Changing a minibinder against a bacteriocin immunity protein

The target is a bacteriocin immunity protein from Companilactobacillus, or possibly one domain of it.

Target sequence: MKMTDNTEAKKVLSELYTDINSDKEVDKDDYSKNLVLRTYNLLDKNYSFSYLFGRLKDDTQIARTLGVIKNGKDYEEKITYFAKGANYAIY

Starting binder sequence: SDAAEDARASRNDRDVIELLLDVRDKLRNGESVDPIYLAMLLDTARSSSSRRVKRLLAEVERLAA

In silico complex, binder last:
Amino acid sequence: MKMTDNTEAKKVLSELYTDINSDKEVDKDDYSKNLVLRTYNLLDKNYSFSYLFGRLKDDTQIARTLGVIKNGKDYEEKITYFAKGANYAIY
Amino acid sequence: SDAAEDARASRNDRDVIELLLDVRDKLRNGESVDPIYLAMLLDTARSSSSRRVKRLLAEVERLAA
């Protein structure tokens, strides 16, 4: 029985993609956008949140990007929460 | 360096091609594709200068129309 809802994780990732794409300092950061996009795709596969979001949390380029964009601290917090294996979004 | 930047661009294109192929297969089989995911993928693919990405992008856009 699946105890998680991927809706909030998908929302966080799609909002992150959009904020990267709209930020003049990082809008050409294809690496970060690709990793977010691939992570979004993998949410519907048999991967744990700890694996998927742990990968994002530990990625050096993602960390740099989050330091530049508006609300980057919010994204860092949400990614860290998901990386701990939480399967529900923070409301 | 220029060589490191070229290698990164090639890896990014390879990753995009894999995602486009997966979406093409789903669309050909009449399977649904998450419209938010599709929009992000097509946006990412539009920035590529790779001929293979451009060709595959056009095919996916046609199938999704």

Every structure and outcome described here comes from computed predictions, not from measurements of binding.

Design 1. M40F, in the binder's second helix, is predicted to bind far worse than the starting design. The original Met40 lies against the target's Ser14, Tyr17, Leu37 and Tyr40, and forms a backbone hydrogen bond with Tyr17. With phenylalanine, no reliable complex emerges. A flexible methionine can probably follow this surface in a way that a rigid ring cannot. Met40 stays.

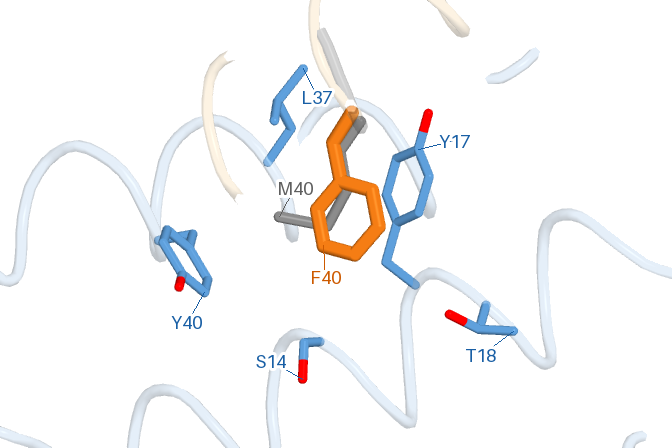
M40F beside target Ser14, Tyr17, Leu37 and Tyr40, with the old side chain in gray, the new one in orange and target residues in blue. Each close-up shows one of several predicted models, with close polar atoms joined by dashes; the text goes by what most predictions agree on, which may be fewer bonds.

Design 2. Y37S+D43I, both in the second helix, is predicted to weaken binding relative to the start. The binder's Tyr37 rests on target Leu37, Tyr40 and Asn41; serine still touches Tyr40 and hydrogen-bonds to Asn41, but loses Leu37. Isoleucine, being nonpolar, cannot replace the hydrogen bonds from binder Asp43 to target Tyr17 and Asn21. New contacts elsewhere, including a salt bridge from binder Glu18 to target Arg38, do not compensate. Either change could be responsible, and neither is kept.

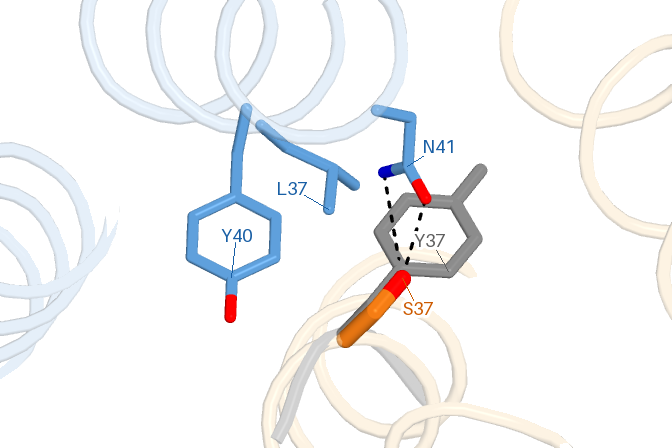
Y37S with target Leu37, Tyr40 and Asn41.

Design 3. Y37A is predicted to impair binding severely compared with the start. Alanine leaves only a methyl group where the tyrosine spans target Leu37, Tyr40 and Asn41, and the binder can no longer be placed with confidence. This suggests that the position needs enough bulk to cover that patch. Tyr37 is retained.

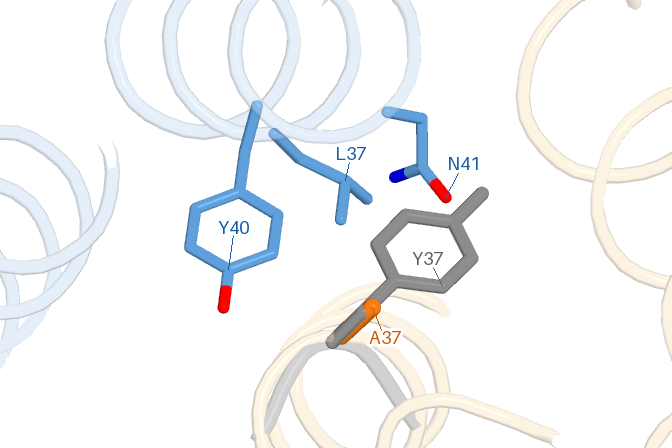
Y37A beside target Leu37, Tyr40 and Asn41.

Design 4. With L19I+I36W, the binder is predicted to bind far worse than the start. Leu19, in its first helix, originally touches target Leu37, while Ile36, in its second, touches target Tyr40. Isoleucine branches closer to the backbone than leucine, and tryptophan is much larger than isoleucine, so either might disturb the fit. There is no dependable structure to tell them apart, and both are dropped.

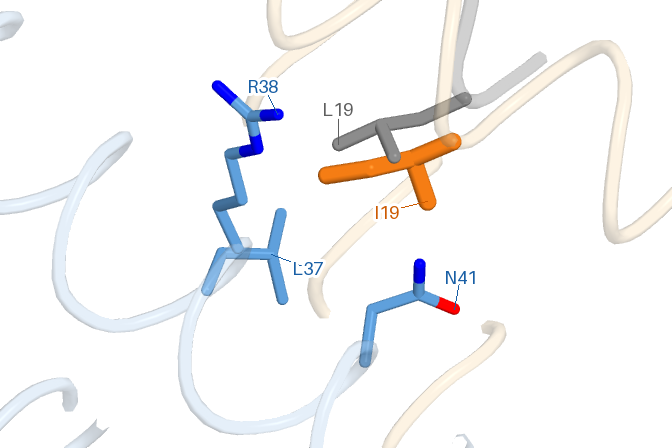
L19I near target Leu37, Arg38 and Asn41.

Design 5. M40W is predicted to weaken binding greatly, so the starting design stands. Tryptophan brings a broad double ring to the site that methionine occupies among target Ser14, Tyr17, Leu37 and Tyr40, and the binding arrangement becomes uncertain. Taken with the phenylalanine result, this suggests that hydrophobicity is not enough here: the side chain probably also has to be slim or flexible.

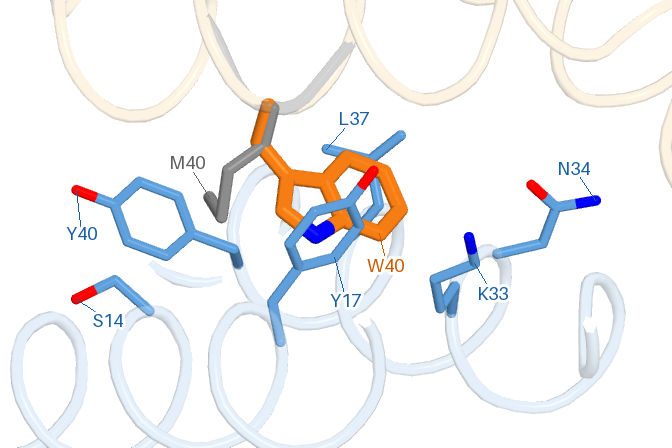
M40W laid onto the earlier design's pose, among target residues including Ser14, Tyr17, Leu37 and Tyr40.

Design 6. L19M is predicted to improve binding over the start. Methionine keeps the leucine's contact with target Leu37 and also reaches target Arg38. Its longer, unbranched chain may settle more easily along the target helix, where even an arginine offers a nonpolar stretch below its charged tip. This becomes the best design so far, and Met19 is carried forward.

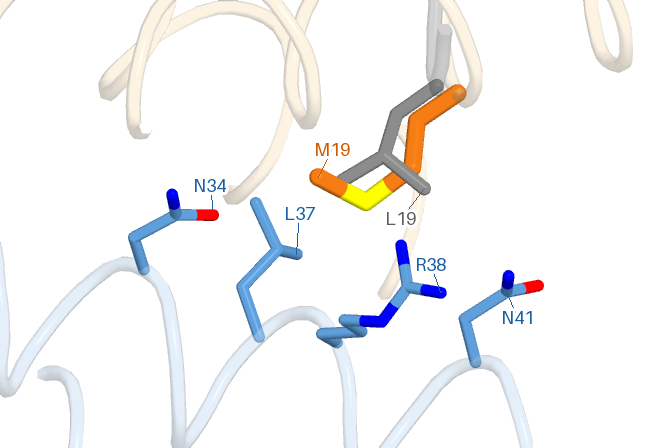
L19M with target Asn34, Leu37, Arg38 and Asn41.

Design 7. Adding L41S gives a design predicted to bind far worse than the best design so far. The binder's Leu41, in the second helix, makes a nonpolar contact with target Leu37, whereas the serine variant yields no trustworthy complex. A small polar residue may cost that contact, or may loosen the packing of the binder's own helices. Leu41 stays.

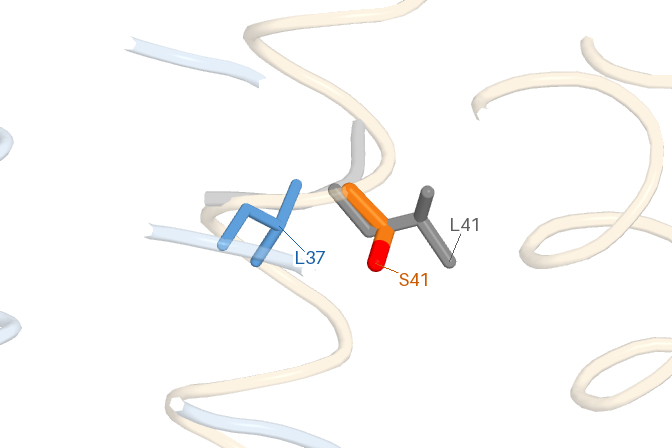
L41S next to target Leu37.

Design 8. D43N is predicted to strengthen binding. Asparagine hydrogen-bonds to target Tyr17 and Asn21 just as aspartate does. Elsewhere, binder Ser47 gains a hydrogen bond to target Asp30, and binder Asn12 loses one to target Asn34. These contacts do not clearly explain the gain, though a neutral amide may be easier to withdraw from water than a charged carboxylate. The best design so far now carries L19M+D43N.

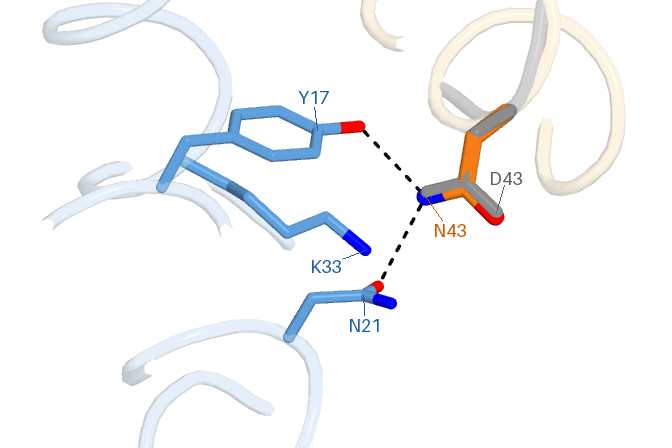
D43N beside target Tyr17, Asn21 and Lys33.

Design 9. N43D+T44N, at neighbouring positions in the second helix, is predicted to impair binding. The restored Asp43 keeps the hydrogen bonds to target Tyr17 and Asn21. Binder Asn44 preserves the threonine's contacts with target Tyr17 and Leu37 and adds a hydrogen bond to target Asn34, which loses its backbone hydrogen bond with binder Asn12. Given design 8, the returning charge is a plausible cause, but this pair alone cannot establish that. Neither change is kept.

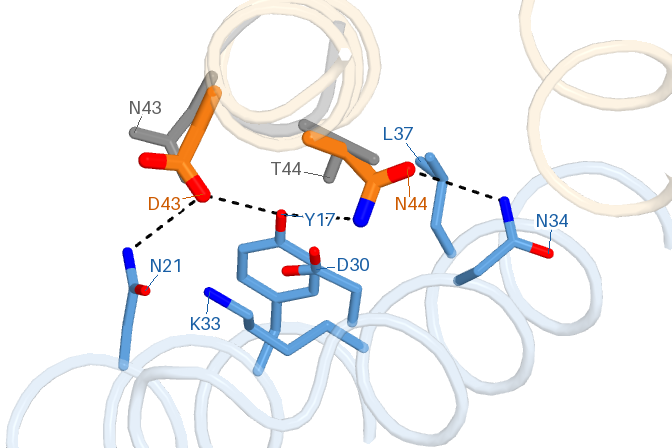
N43D+T44N among target residues including Tyr17, Asn21, Asn34 and Leu37.

Design 10. T44N alone is predicted to leave binding about the same. Asparagine still hydrogen-bonds to target Tyr17 and touches target Leu37, though the backbone hydrogen bond with Tyr17 disappears. Target Asn34 trades a hydrogen bond with binder Asn12 for one with binder Asp15. The even result points to Asp43 as the likely liability in design 9. The best design so far keeps Thr44.

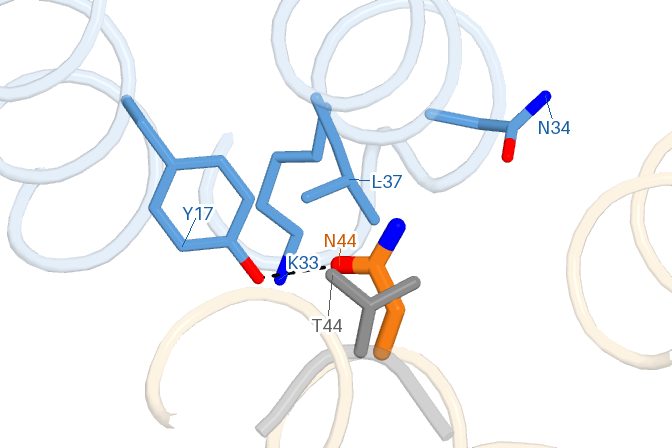
T44N with target Tyr17, Lys33, Asn34 and Leu37.

Design 11. T44N+S48Y is predicted to bind better than the best design so far. Ser48, in a binder loop, has no lasting contact with the target, but tyrosine is long enough to lie against target Asp30 and hydrogen-bond to target Asn34. Binder Asn44 also bonds to Asn34 while staying against target Tyr17 and Leu37. The binder's Asp15 and Met19 close in on Asn34 too, although some contacts go, including that of binder Leu41 with target Leu37. Since T44N alone makes little difference, the gain appears to come from Tyr48, by itself or together with Asn44. Both changes are carried forward.

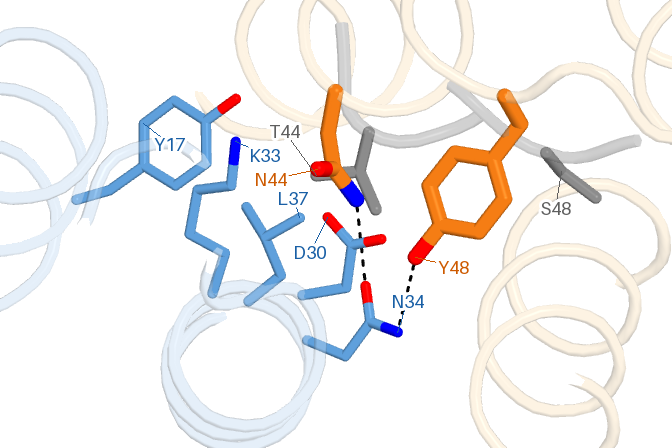
T44N+S48Y among target Tyr17, Asp30, Lys33, Asn34 and Leu37.

Design 12. D34W, in the loop before the binder's second helix, is predicted to weaken binding sharply. Binder Asp34 forms a salt bridge with target Lys10 and a hydrogen bond with target Tyr40, despite sitting near the like charge of target Asp44. Tryptophan touches all three, as well as target Leu43, but makes neither polar interaction. Those interactions seem to be worth more than added surface and relief from repulsion. Asp34 remains.

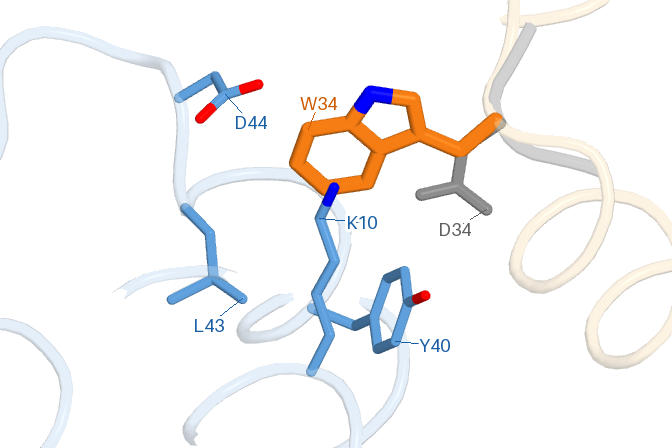
D34W near target Lys10, Tyr40, Leu43 and Asp44.

Design 13. With Y37L, predicted binding is essentially unchanged. The new leucine holds on to target Tyr40 and Asn41 but not target Leu37, which instead regains contact with binder Leu41. A few first-helix contacts also shift. An aromatic ring therefore seems dispensable at this position if a sizeable nonpolar side chain takes its place. With no clear gain, Tyr37 is kept.

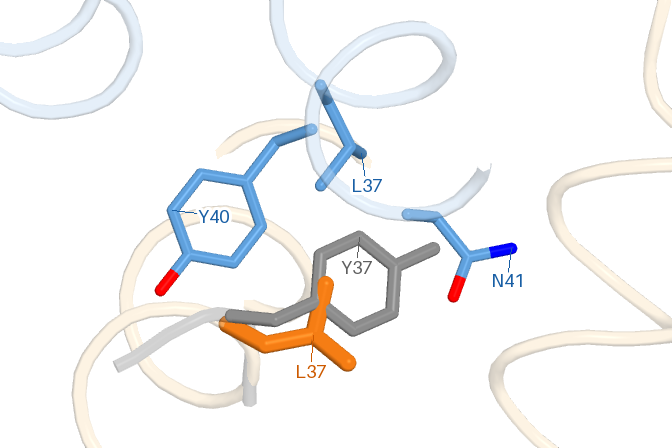
Y37L beside target Leu37, Tyr40 and Asn41.

Design 14. Y37S, now without a partner change, is predicted to bind far worse than the best design so far. Serine again touches target Tyr40 and hydrogen-bonds to target Asn41 while giving up target Leu37. Binder Asn44 also loses Leu37, and the salt bridge from binder Glu18 to target Arg38 breaks. Alongside the alanine and leucine results, this suggests that a hydrogen bond cannot substitute for bulk here. The change is discarded.

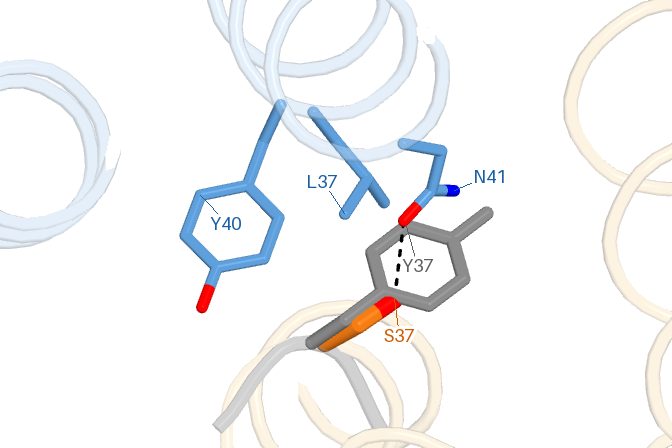
Y37S near target Leu37, Tyr40 and Asn41.

Design 15. E18D, in the first helix, is predicted to make little difference to binding. Glutamate forms a salt bridge with target Arg38, whereas aspartate, one carbon shorter, makes no consistent contact. That bridge may contribute little, perhaps because binder Asp15 also pairs with Arg38. Glu18 stays.

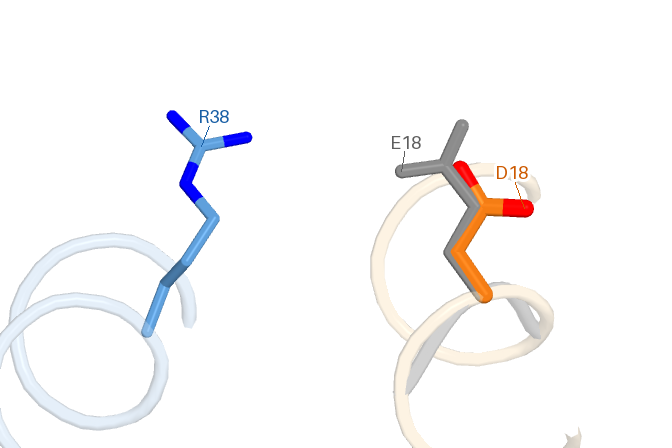
E18D with target Arg38.

Design 16. Y48Q is predicted to impair binding. Glutamine only grazes target Asp30 and Asn34, where tyrosine supplies both packing and a hydrogen bond. The binder's Asn12, Asp15 and Met19 lose contacts with the same patch. The rigid ring may help seat this whole region, which fits the reading of design 11. Tyr48 is retained.

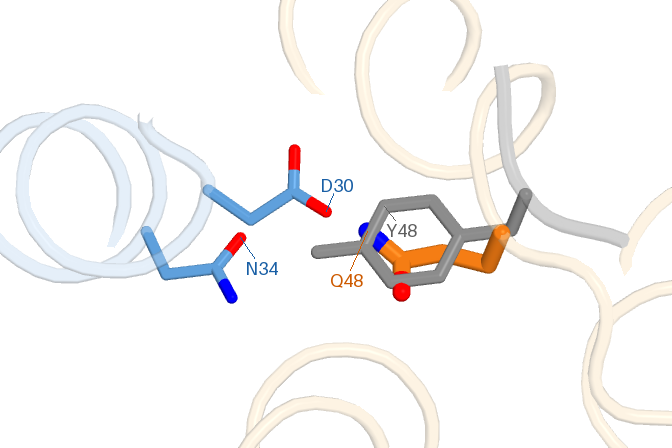
Y48Q beside target Asp30 and Asn34.

Design 17. D22L, in the first helix, is predicted to bind about as well as the best design so far. The aspartate only brushes target Asn41, and leucine finds no stable partner. The position appears too peripheral for added hydrophobicity to help, and the change is not kept.

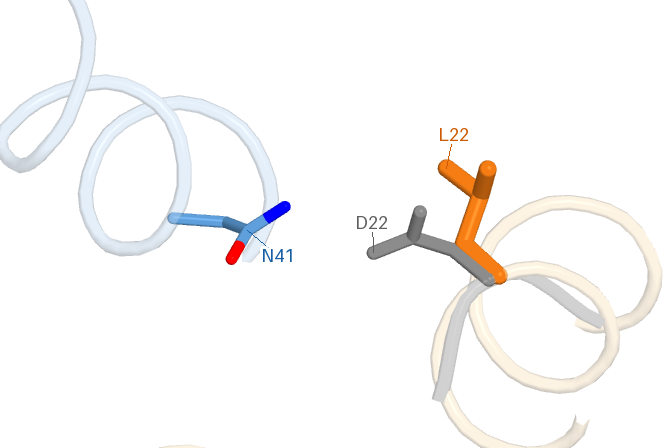
D22L near target Asn41.

The best design overall is design 11, which carries L19M+D43N+T44N+S48Y. It is predicted to bind far better than the start, and its interface is modelled with confidence.

Final binder sequence: SDAAEDARASRNDRDVIEMLLDVRDKLRNGESVDPIYLAMLLNNARSYSSRRVKRLLAEVERLAA

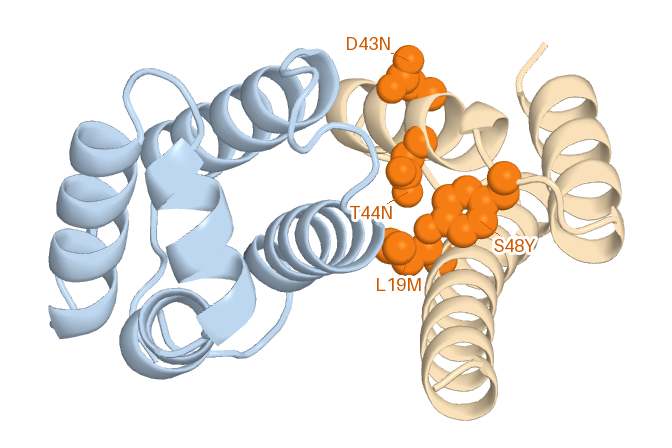
The whole final complex, with the target in pale blue, the binder in pale orange and the side chains that differ from the start as orange spheres.

The predictions favor a binder that covers the target's Tyr17, Leu37 and Tyr40 with nonpolar side chains of suitable shape. On the binder, that means flexible methionine at positions 19 and 40, and a large residue such as tyrosine or leucine at 37. Leucine is also favored over serine at 41, although it has no steady target contact in the final complex.

Around that centre, the predictions favor specific polar partners: binder Asp34 for target Lys10 and Tyr40, neutral Asn43 for target Tyr17 and Asn21, and Tyr48, accompanied by Asn44, for the patch at target Asp30 and Asn34. Binder positions 18 and 22 tolerate the changes tried. The choices to avoid, according to the predictions, are aromatic rings at binder position 40, small side chains at 37, serine at 41, tryptophan at 34, and giving up the tyrosine at 48 for glutamine.